# Reading a nanobody interface, replacement by replacement

The target is 3-oxoacyl-ACP reductase from Alteromonadales.

Target sequence: MFKEKVVIVSGCSKGIGLEICQQYLAEGAKVYGIARSSVPEELQSNPNFTWLQGSISDSRFVLDSIATIKARDERIDILVNNAGINHDSLIQLMALEDWQKVLTTNLKGTFNLCQQVLPIFKAQQFGRIINMVSKSGVVGREGQINYATSKGAIIGMTRTIAREYGKDNILCNAVAPGLIETQMVDSAEQSIVAPIIDCTSVRRMGQCSEVARTVLHLTSDAPNYQNGEVIHLDGGFLI

Starting nanobody, numbered sequentially along its chain: EVQLVESGGGVVQPGGSLRLSCVASRIPIESRTMAWYRQTPGNQRDWLATIGRSGEQEYADSVKGRFTVSRDNAKNTVYLQMNSLRPEDTALYYCRDVIYDYWGQGTLVTVSS

In silico complex, binder last:
């Protein structure tokens, strides 16, 4: 499905990003994963996987990384912006430093990668961008003013890129996952997640593999009429 | 117009060393990501090494440990130091301004006994 495709995935070390990398690799893609400090051995042992160690908020690192990929492979086909951080607090308690860190990583980092791949995509007349957002970026969430702001702004970026580059066969969409199981839920966490599960029509958490499957679908060569869209993967939350 | 001119190629015995130079005109190399490639007859160009704007260096597995890329901003020149040369390193060597796709004409390296 993705043979000879060159894919960049940010935030590749665990959870949704790790699963996305694994599914692209299983489909024959070359995958460049960005993570600051560690990458699981199962990725590093794959000859089609390359770790780019650094922060997406560092514009020089991003520029050099993209140039290196272009030098090695002569193309980039798919960008998955999955890296992100949160540091939750009520607005009256939130340190300015925590506000800035979240926006710098999530929003500036997404911008940095998009800025560098788009000229390459345009020259190729092919590109696929997936921006991982969240429900809180669409509807808001108490204690997440920095995170929700960053994800809401990325939705605006998604629509703008889609509008500007659609004629060049460049599609840009956002995926907003709901509650996704990334590790085992213990009994203390169960009291937090059970009410959320009860608000889903499917009555369960989603799996990383379900999110990754959607990302792969949206980035395939197949004709696709979705552009500038926010795709909700939330199990029918509060419908 | 931007020109990249490679030099320093020649004939060398196996195990020998050469240093290639790439002199740039009309661009400051300190602001560019520069790379070295080689090409044998009938094949596509193979990437060898990249030096980024921040000085970060990347190498292909086939040359890692034997080749070193560097630059001298005052001379607007990028270098490829090639050590422990082997007959399979025989090729035409090119430098490139990666983002803007400027290429030099190449310099020939022949490794033979």
């Amino acid at each position: 499905m993705f043979k000879e495709k060159v894919v960049i995935v940010s935030g590749c070390s665990k959870g949704i990003g790790l699963e996305i990398c694994q599914q692209y690799l299983a489909e024959g893609a070359k995958v460049y994963g960005i993570a600051r400090s560690s990458v699981p051995e199962e990725l590093q042992s794959n000859p089609n996987f390359t770790w780019l160690q650094g922060s997406i908020s560092d514009s020089r690192f991003v520029l050099d990384s993209i140039a290196t990929i272009k030098a090695r492979d002569e193309r980039i086909d798919i960008l998955v912006n999955n890296a992100g951080i949160n540091h939750d607090s009520l607005i009256q308690l939130m340190a300015l430093e925590d506000w800035q860190k979240v926006l710098t990583t999530n929003l500036k980092g997404t911008f940095n990668l998009c800025q560098q791949v788009l000229p390459i995509f345009k020259a190729q007349q092919f590109g696929r961008i997936i921006n991982m957002v969240s429900k809180s970026g669409v509807v808001g969430r108490e204690g997440q003013i920095n995170y929700a702001t960053s994800k809401g702004a990325i939705i605006g970026m998604t629509r703008t890129i889609a509008r500007e580059y659609g004629k060049d066969n460049i599609l840009c969409n956002a995926v907003a996952p709901g509650l996704i199981e990334t590790q085992m839920v213990d009994s203390a966490e169960q009291s937090i997640v059970a009410p959320i599960i009860d608000c889903t029509s499917v009555r369960r958490m989603g799996q990383c593999s379900e999110v990754a499957r959607t990302v792969l679908h949206l980035t395939s060569d197949a004709p696709n009429y979705q552009n500038g869209e926010v795709i909700h993967l939330d199990g029918g939350f509060l419908i | 117009e931007v020109q990249l001119v490679e030099s320093g190629g020649g004939v060398v015995q196996p195990g020998g060393s050469l240093r290639l130079s790439c002199v740039a005109s009309r661009i400051p190399i300190e602001s560019r990501t520069m790379a070295w490639y080689r090409q044998t007859p009938g094949n596509q160009r193979d990437w060898l090494a990249t030096i980024g704007r921040s000085g970060e260096q990347e190498y292909a597995d086939s040359v890692k440990g034997r080749f070193t890329v560097s630059r001298d901003n005052a001379k607007n020149t990028v270098y490829l130091q090639m050590n422990s040369l082997r007959p399979e390193d025989t090729a035409l060597y090119y430098c490139r301004d990666v983002i803007y796709d400027y290429w030099g004409q190449g310099t020939l390296v022949t490794v033979s006994s």

Every structure and binding verdict here comes from computation, and none has been measured in an experiment.

## 1. R96M

In the binder's CDR3, R96 forms a salt bridge with target E74 while lying near the similarly charged K70. What happens with uncharged methionine?

Result: The variant scores far below the starting design, which remains the incumbent, or best so far. It cannot be placed reliably on the target, suggesting that the salt bridge outweighs the nearby repulsion.

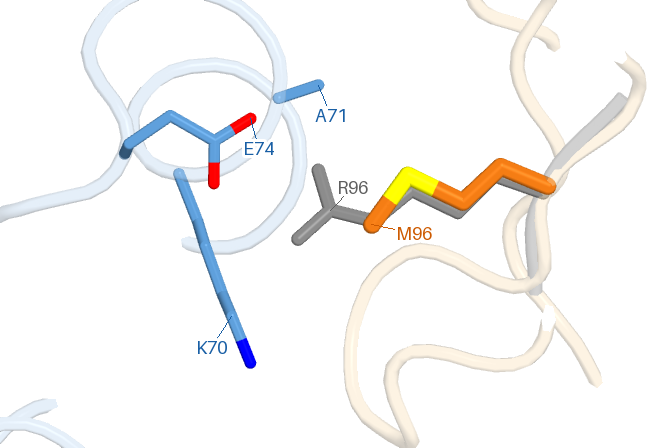
R96M overlaid on the earlier pose near target K70, A71 and E74, with the old side chain gray, the new one orange and target residues blue. In every panel, a dashed line is a polar contact in that particular model; the text counts only contacts that most of the models share.

## 2. A35Y

A35 in CDR1 only grazes target A71. How does a much larger tyrosine fare?

Result: Computed binding goes down sharply, and no dependable binding arrangement emerges. There may be too little room for the ring.

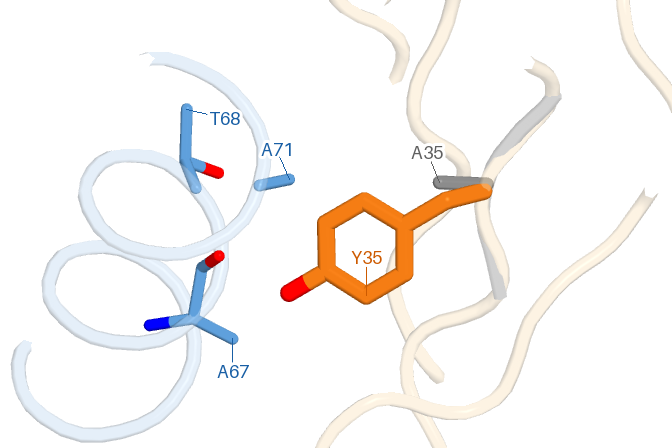
A35Y overlaid on the earlier pose near target A67, T68 and A71.

## 3. G52R and S54K

In CDR2, G52 brushes target D64 and S54 hydrogen-bonds to it. What do two positive side chains do beside this acid?

Result: This variant is a far poorer predicted binder, with uncertain placement. Crowding or repulsion from target R60 could be responsible, but neither replacement can be singled out.

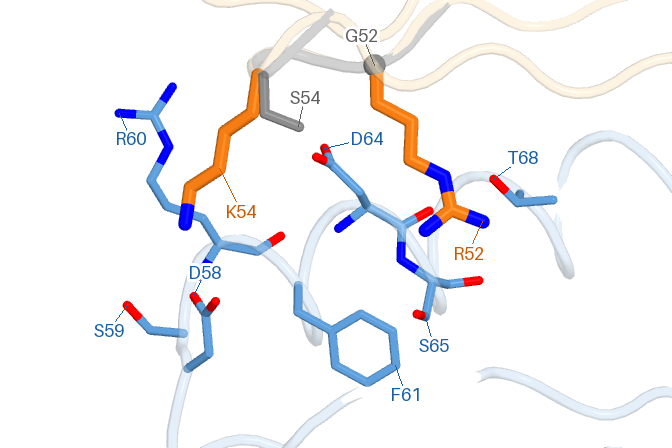
G52R and S54K overlaid on the earlier pose near target R60, F61 and D64.

## 4. R53T

R53 in CDR2 rests against target L63, and its backbone hydrogen-bonds to target D64. What does a short threonine change?

Result: The replacement is predicted to strengthen binding, and the variant becomes the incumbent. T53 gives up L63 but keeps the backbone bond, nestles against D64 and adds a side-chain hydrogen bond to it. Binder T33 and the S54 backbone also gain bonds to D64. A small hydroxyl-bearing residue probably lets the loop settle around the carboxylate.

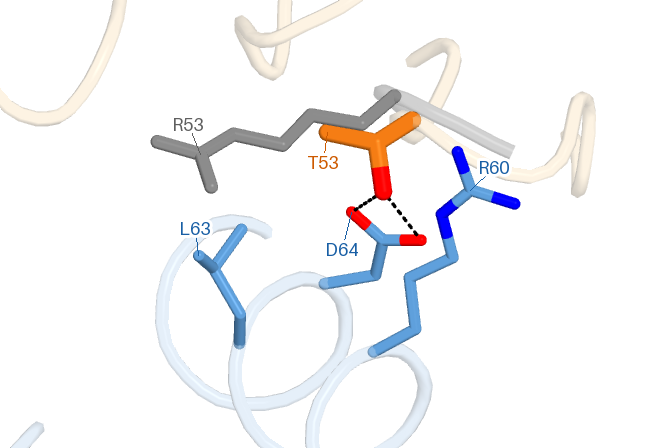
R53T with target R60, L63 and D64.

## 5. T33V

T33 in CDR1 now hydrogen-bonds to target D64 and lies against A67. How does valine, similar in shape but without the hydroxyl, compare?

Result: Computed binding goes up, so T33V joins R53T in the incumbent. V33 sits against both D64 and A67. With CDR2 already bonding to D64, nonpolar contact may be worth more here than another hydrogen bond.

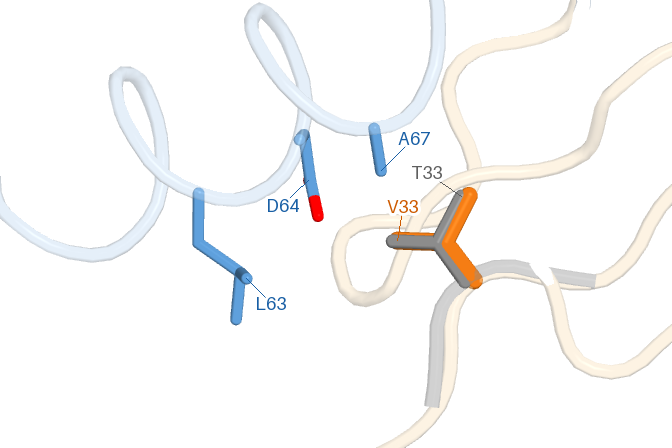
T33V with target L63, D64 and A67.

## 6. R96N

Binder R96 still pairs with target E74, close to K70. What follows from a shorter, neutral but polar asparagine?

Result: The variant scores far below the incumbent. N96 makes no lasting contact, binder S54 loses its bonds to target D64, and binder V98 loses its backbone bond to K70. New contacts with target L63 and P119 do not compensate. As methionine also suggests, arginine's charge and reach seem to anchor the binder.

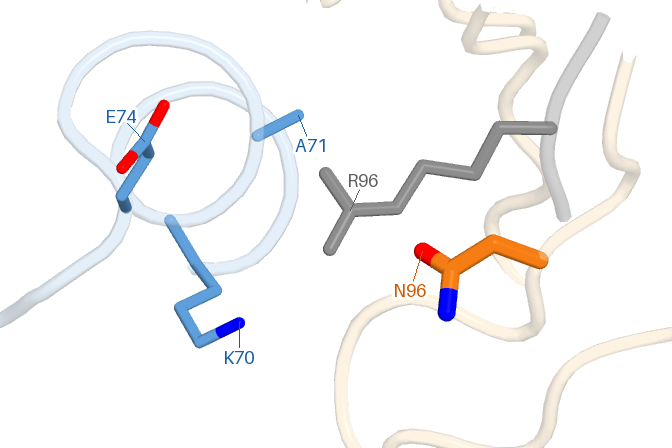
R96N with target K70, A71 and E74.

## 7. V33Y

Binder V33 sits against target D64 and A67. What happens when a tyrosine ring takes its place?

Result: The variant is a poorer predicted binder. Y33 keeps both contacts and hydrogen-bonds to target T68, while CDR3 reaches target P119 and I120. However, framework Y37 loses its bond to the backbone of target A71, and framework W47 leaves target A71 and R72. The ring may shift the binder, trading framework contact for local gains.

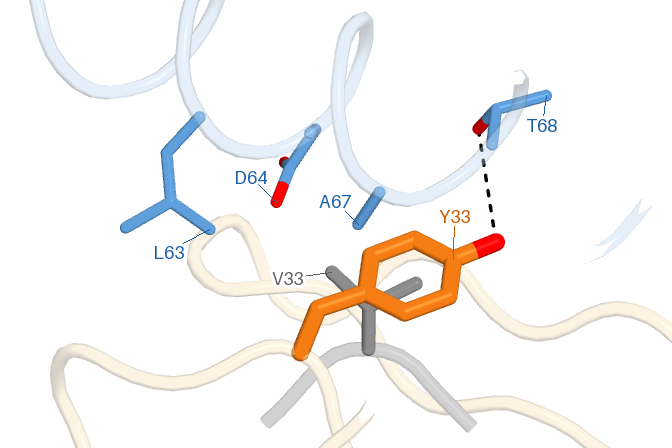
V33Y with target L63, D64, A67 and T68.

## 8. T50N

T50 in CDR2 makes only glancing contact with target T68 and A71. Does asparagine make a difference?

Result: Computed binding goes down steeply. N50 touches the same residues just as lightly, so its own contacts do not explain the drop. Elsewhere, W47 leaves target A71 and R72, the S54 backbone releases target D64, and CDR3 meets target P119, which suggests a shifted binder.

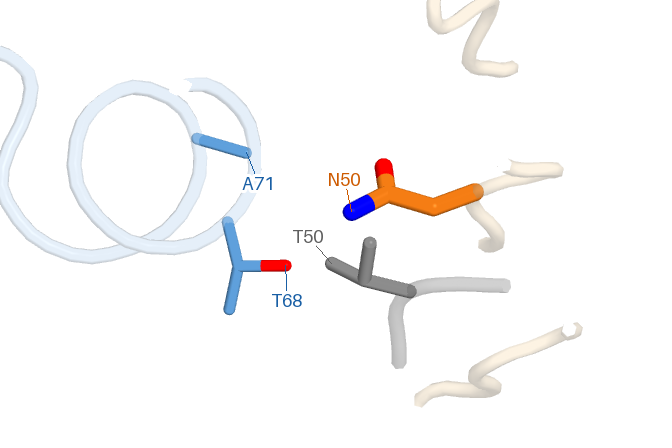
T50N with target T68 and A71.

## 9. V98R

V98 in CDR3 nestles among target A67, K70 and A71, with its backbone bonded to K70. How does a long, positive arginine fare?

Result: The replacement is predicted to weaken binding greatly, leaving no trustworthy model of the complex. Arginine is probably too large for this spot on the helix, and K70 may repel it.

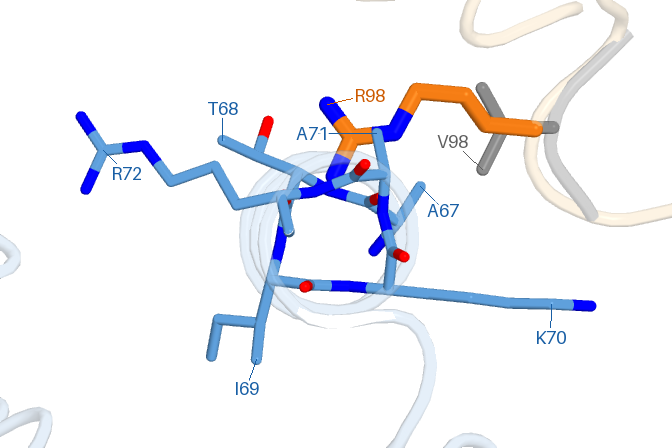
V98R overlaid on the earlier pose near target A67, K70, A71 and R72.

## 10. V98W

Binder V98 offers a small hydrophobic surface to target A67, K70 and A71. What about a large one, from tryptophan?

Result: This variant scores far below the incumbent and has no reliable placement. Since both charged and neutral large residues fare badly, size is the likely shared problem.

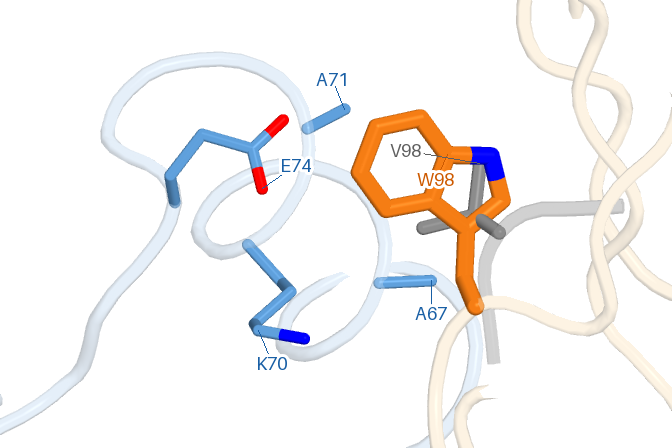
V98W with target A67, K70, A71 and E74.

## 11. V33I

Back in CDR1, V33 contacts target D64 and A67. What does isoleucine's one extra carbon do?

Result: The variant is a much poorer predicted binder. I33 keeps A67 but exchanges D64 for target L63. The larger tyrosine retains D64 and costs less, so shape and that contact may matter more than size alone.

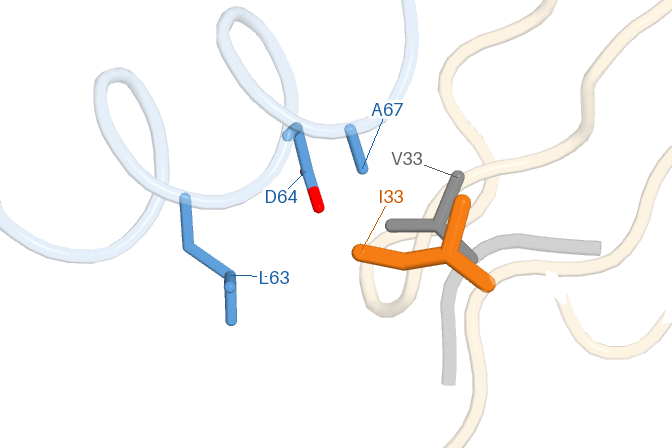
V33I with target L63, D64 and A67.

## 12. G52T and E56D

In CDR2, G52 skims target D64, while E56 has no consistent partner on the target. What comes of adding a side chain at 52 and shortening the acid at 56?

Result: The variant scores above the incumbent, and both replacements carry forward. T52 rests against D64, while D56 still lacks a lasting contact. A closer fit around D64 is plausible, although neither replacement is tested alone.

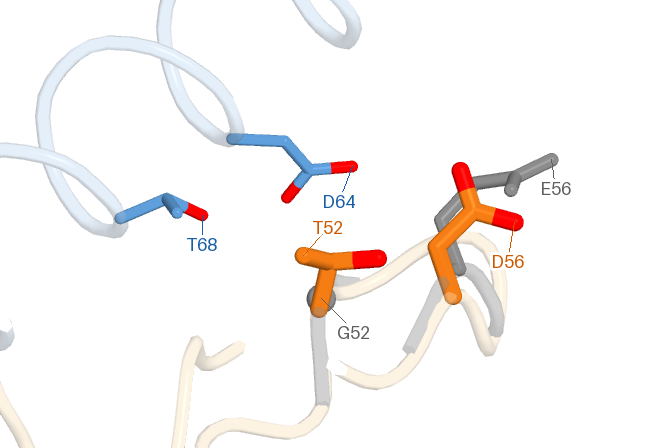
G52T and E56D with target D64 and T68.

## 13. T52D

Binder T52 now lies against target D64. How does aspartate behave there?

Result: Computed binding goes down sharply. D52 still touches D64, bringing negative charges together, and binder S54 loses its backbone bond to that residue. Repulsion probably unsettles the loop.

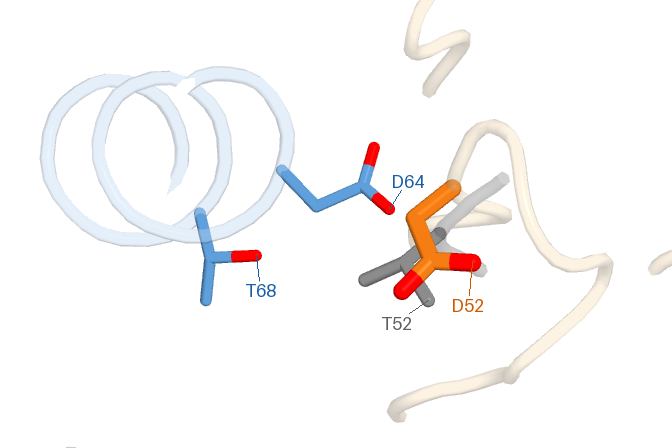
T52D with target D64 and T68.

## 14. S54Q

In the incumbent, S54 of CDR2 bonds to target D64 through its backbone. What does a longer glutamine bring?

Result: Predicted binding is essentially unchanged, and the incumbent keeps serine. Q54 retains the backbone bond, adds a side-chain bond to D64 and touches target R60, while binder Y37 settles against target A71. The cost of ordering a flexible side chain may offset these gains.

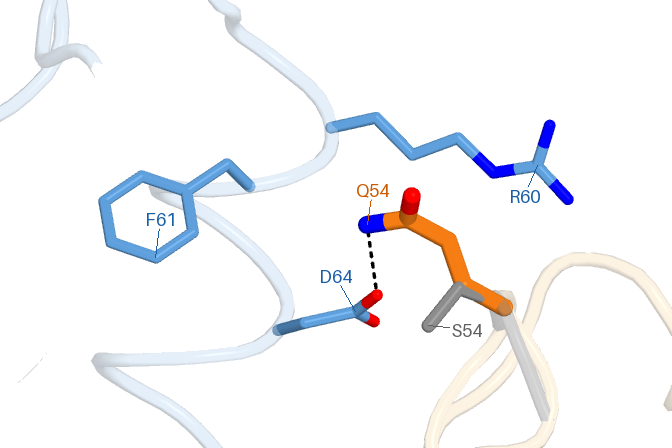
S54Q with target R60, F61 and D64.

## 15. T53Y and V98D

Binder T53 touches target R60 and hydrogen-bonds to D64, while binder V98 lies among target A67, K70 and A71. What happens with a ring in CDR2 and an acid in CDR3?

Result: Together they are predicted to weaken binding severely, and the binder's position becomes uncertain. Tyrosine may crowd CDR2, or aspartate may bury a charge against the alanines, but the effects cannot be separated.

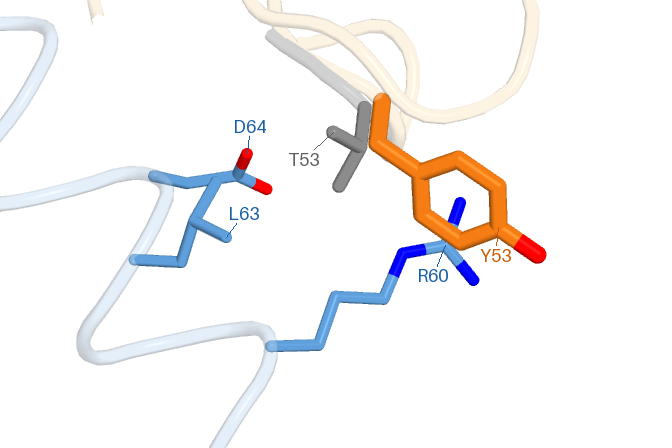
T53Y overlaid on the earlier pose near target R60, L63 and D64.

## 16. T53D

Binder T53 contacts target R60 and D64, bonding to the latter through both backbone and side chain. How does aspartate fare between these opposite charges?

Result: The variant scores far below the incumbent. D53 forms a salt bridge with R60, but its hydrogen bonds to D64 disappear, as does the one from the binder's S54 backbone. Those losses and repulsion from D64 apparently outweigh the new pairing.

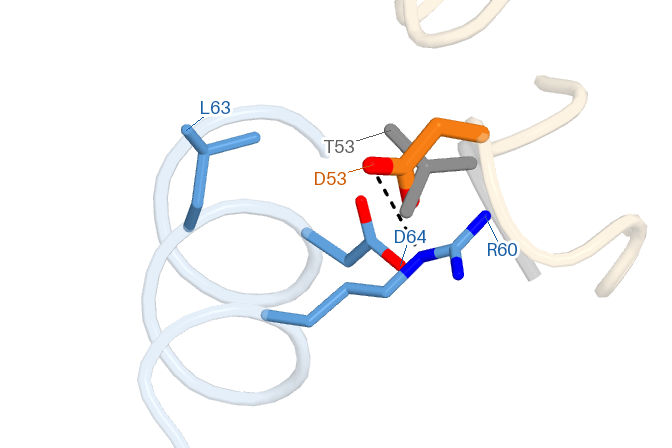
T53D with target R60, L63 and D64.

## 17. A35L and T53A

Binder A35 lightly touches target A71, and binder T53 offers its hydroxyl to target D64. What follows from enlarging the former and trimming the latter?

Result: Computed binding goes down. L35 still only grazes A71. A53 touches target L63 and bonds through its backbone to R60 and D64, but the hydroxyl bond is gone. Binder V33 and I99 gain contacts, while Y37 loses its bond to A71 and W47 leaves target A71 and R72. Either replacement could underlie this apparent shift.

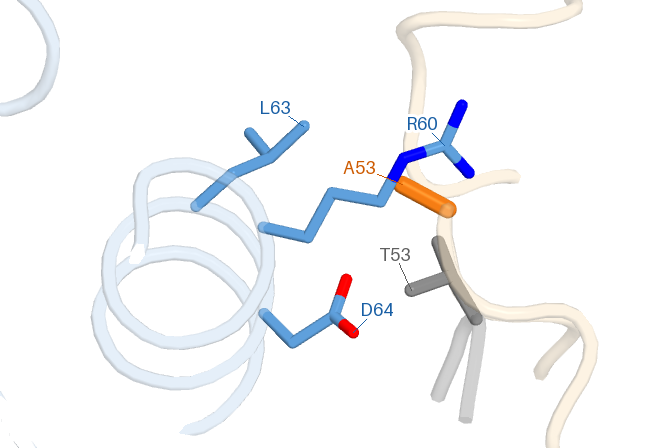
T53A with target R60, L63 and D64.

## What the predictions favor

The best design is variant 12, which carries T33V, G52T, R53T and E56D. It is a far better predicted binder than the starting nanobody, and its interface is modelled with confidence.

Final sequence: EVQLVESGGGVVQPGGSLRLSCVASRIPIESRVMAWYRQTPGNQRDWLATITTSGDQEYADSVKGRFTVSRDNAKNTVYLQMNSLRPEDTALYYCRDVIYDYWGQGTLVTVSS

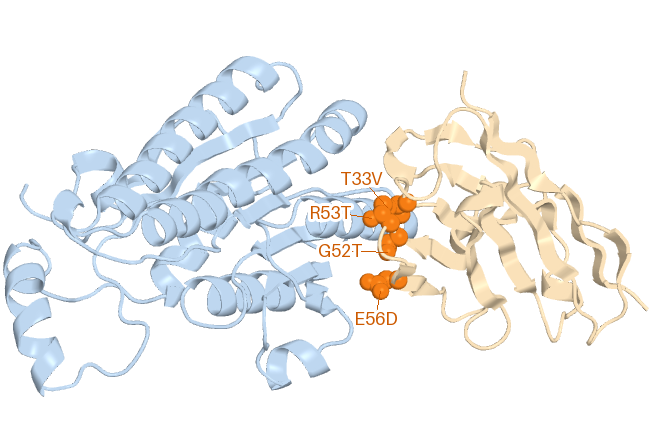
The whole final complex, with the target pale blue, the binder pale orange and side chains that differ from the start as orange spheres.

Around target D64, the predictions favor compact, neutral binder residues: valine at 33, threonine at 53 and, tested only alongside D56, threonine at 52. The T53 hydroxyl and the backbones of 53 and 54 supply the hydrogen bonds, and position 54 accepts serine or glutamine.

Along target A67 to E74, they favor a small hydrophobic valine at binder position 98 and an arginine at 96 that reaches E74. Several binder residues that are never varied complete the interface. I99 touches A67 and bonds to K70 through its backbone, D101 pairs with K70, Y37 bonds to E74 and the A71 backbone, and W47 covers A71 and R72.

The predictions disfavor acids at binder positions 52 and 53, larger residues at 33, 35 and 98, asparagine at 50, and neutral replacements for R96. New contacts do not improve computed binding in these variants when they come at the expense of the framework contacts or CDR2's hydrogen bonds to target D64.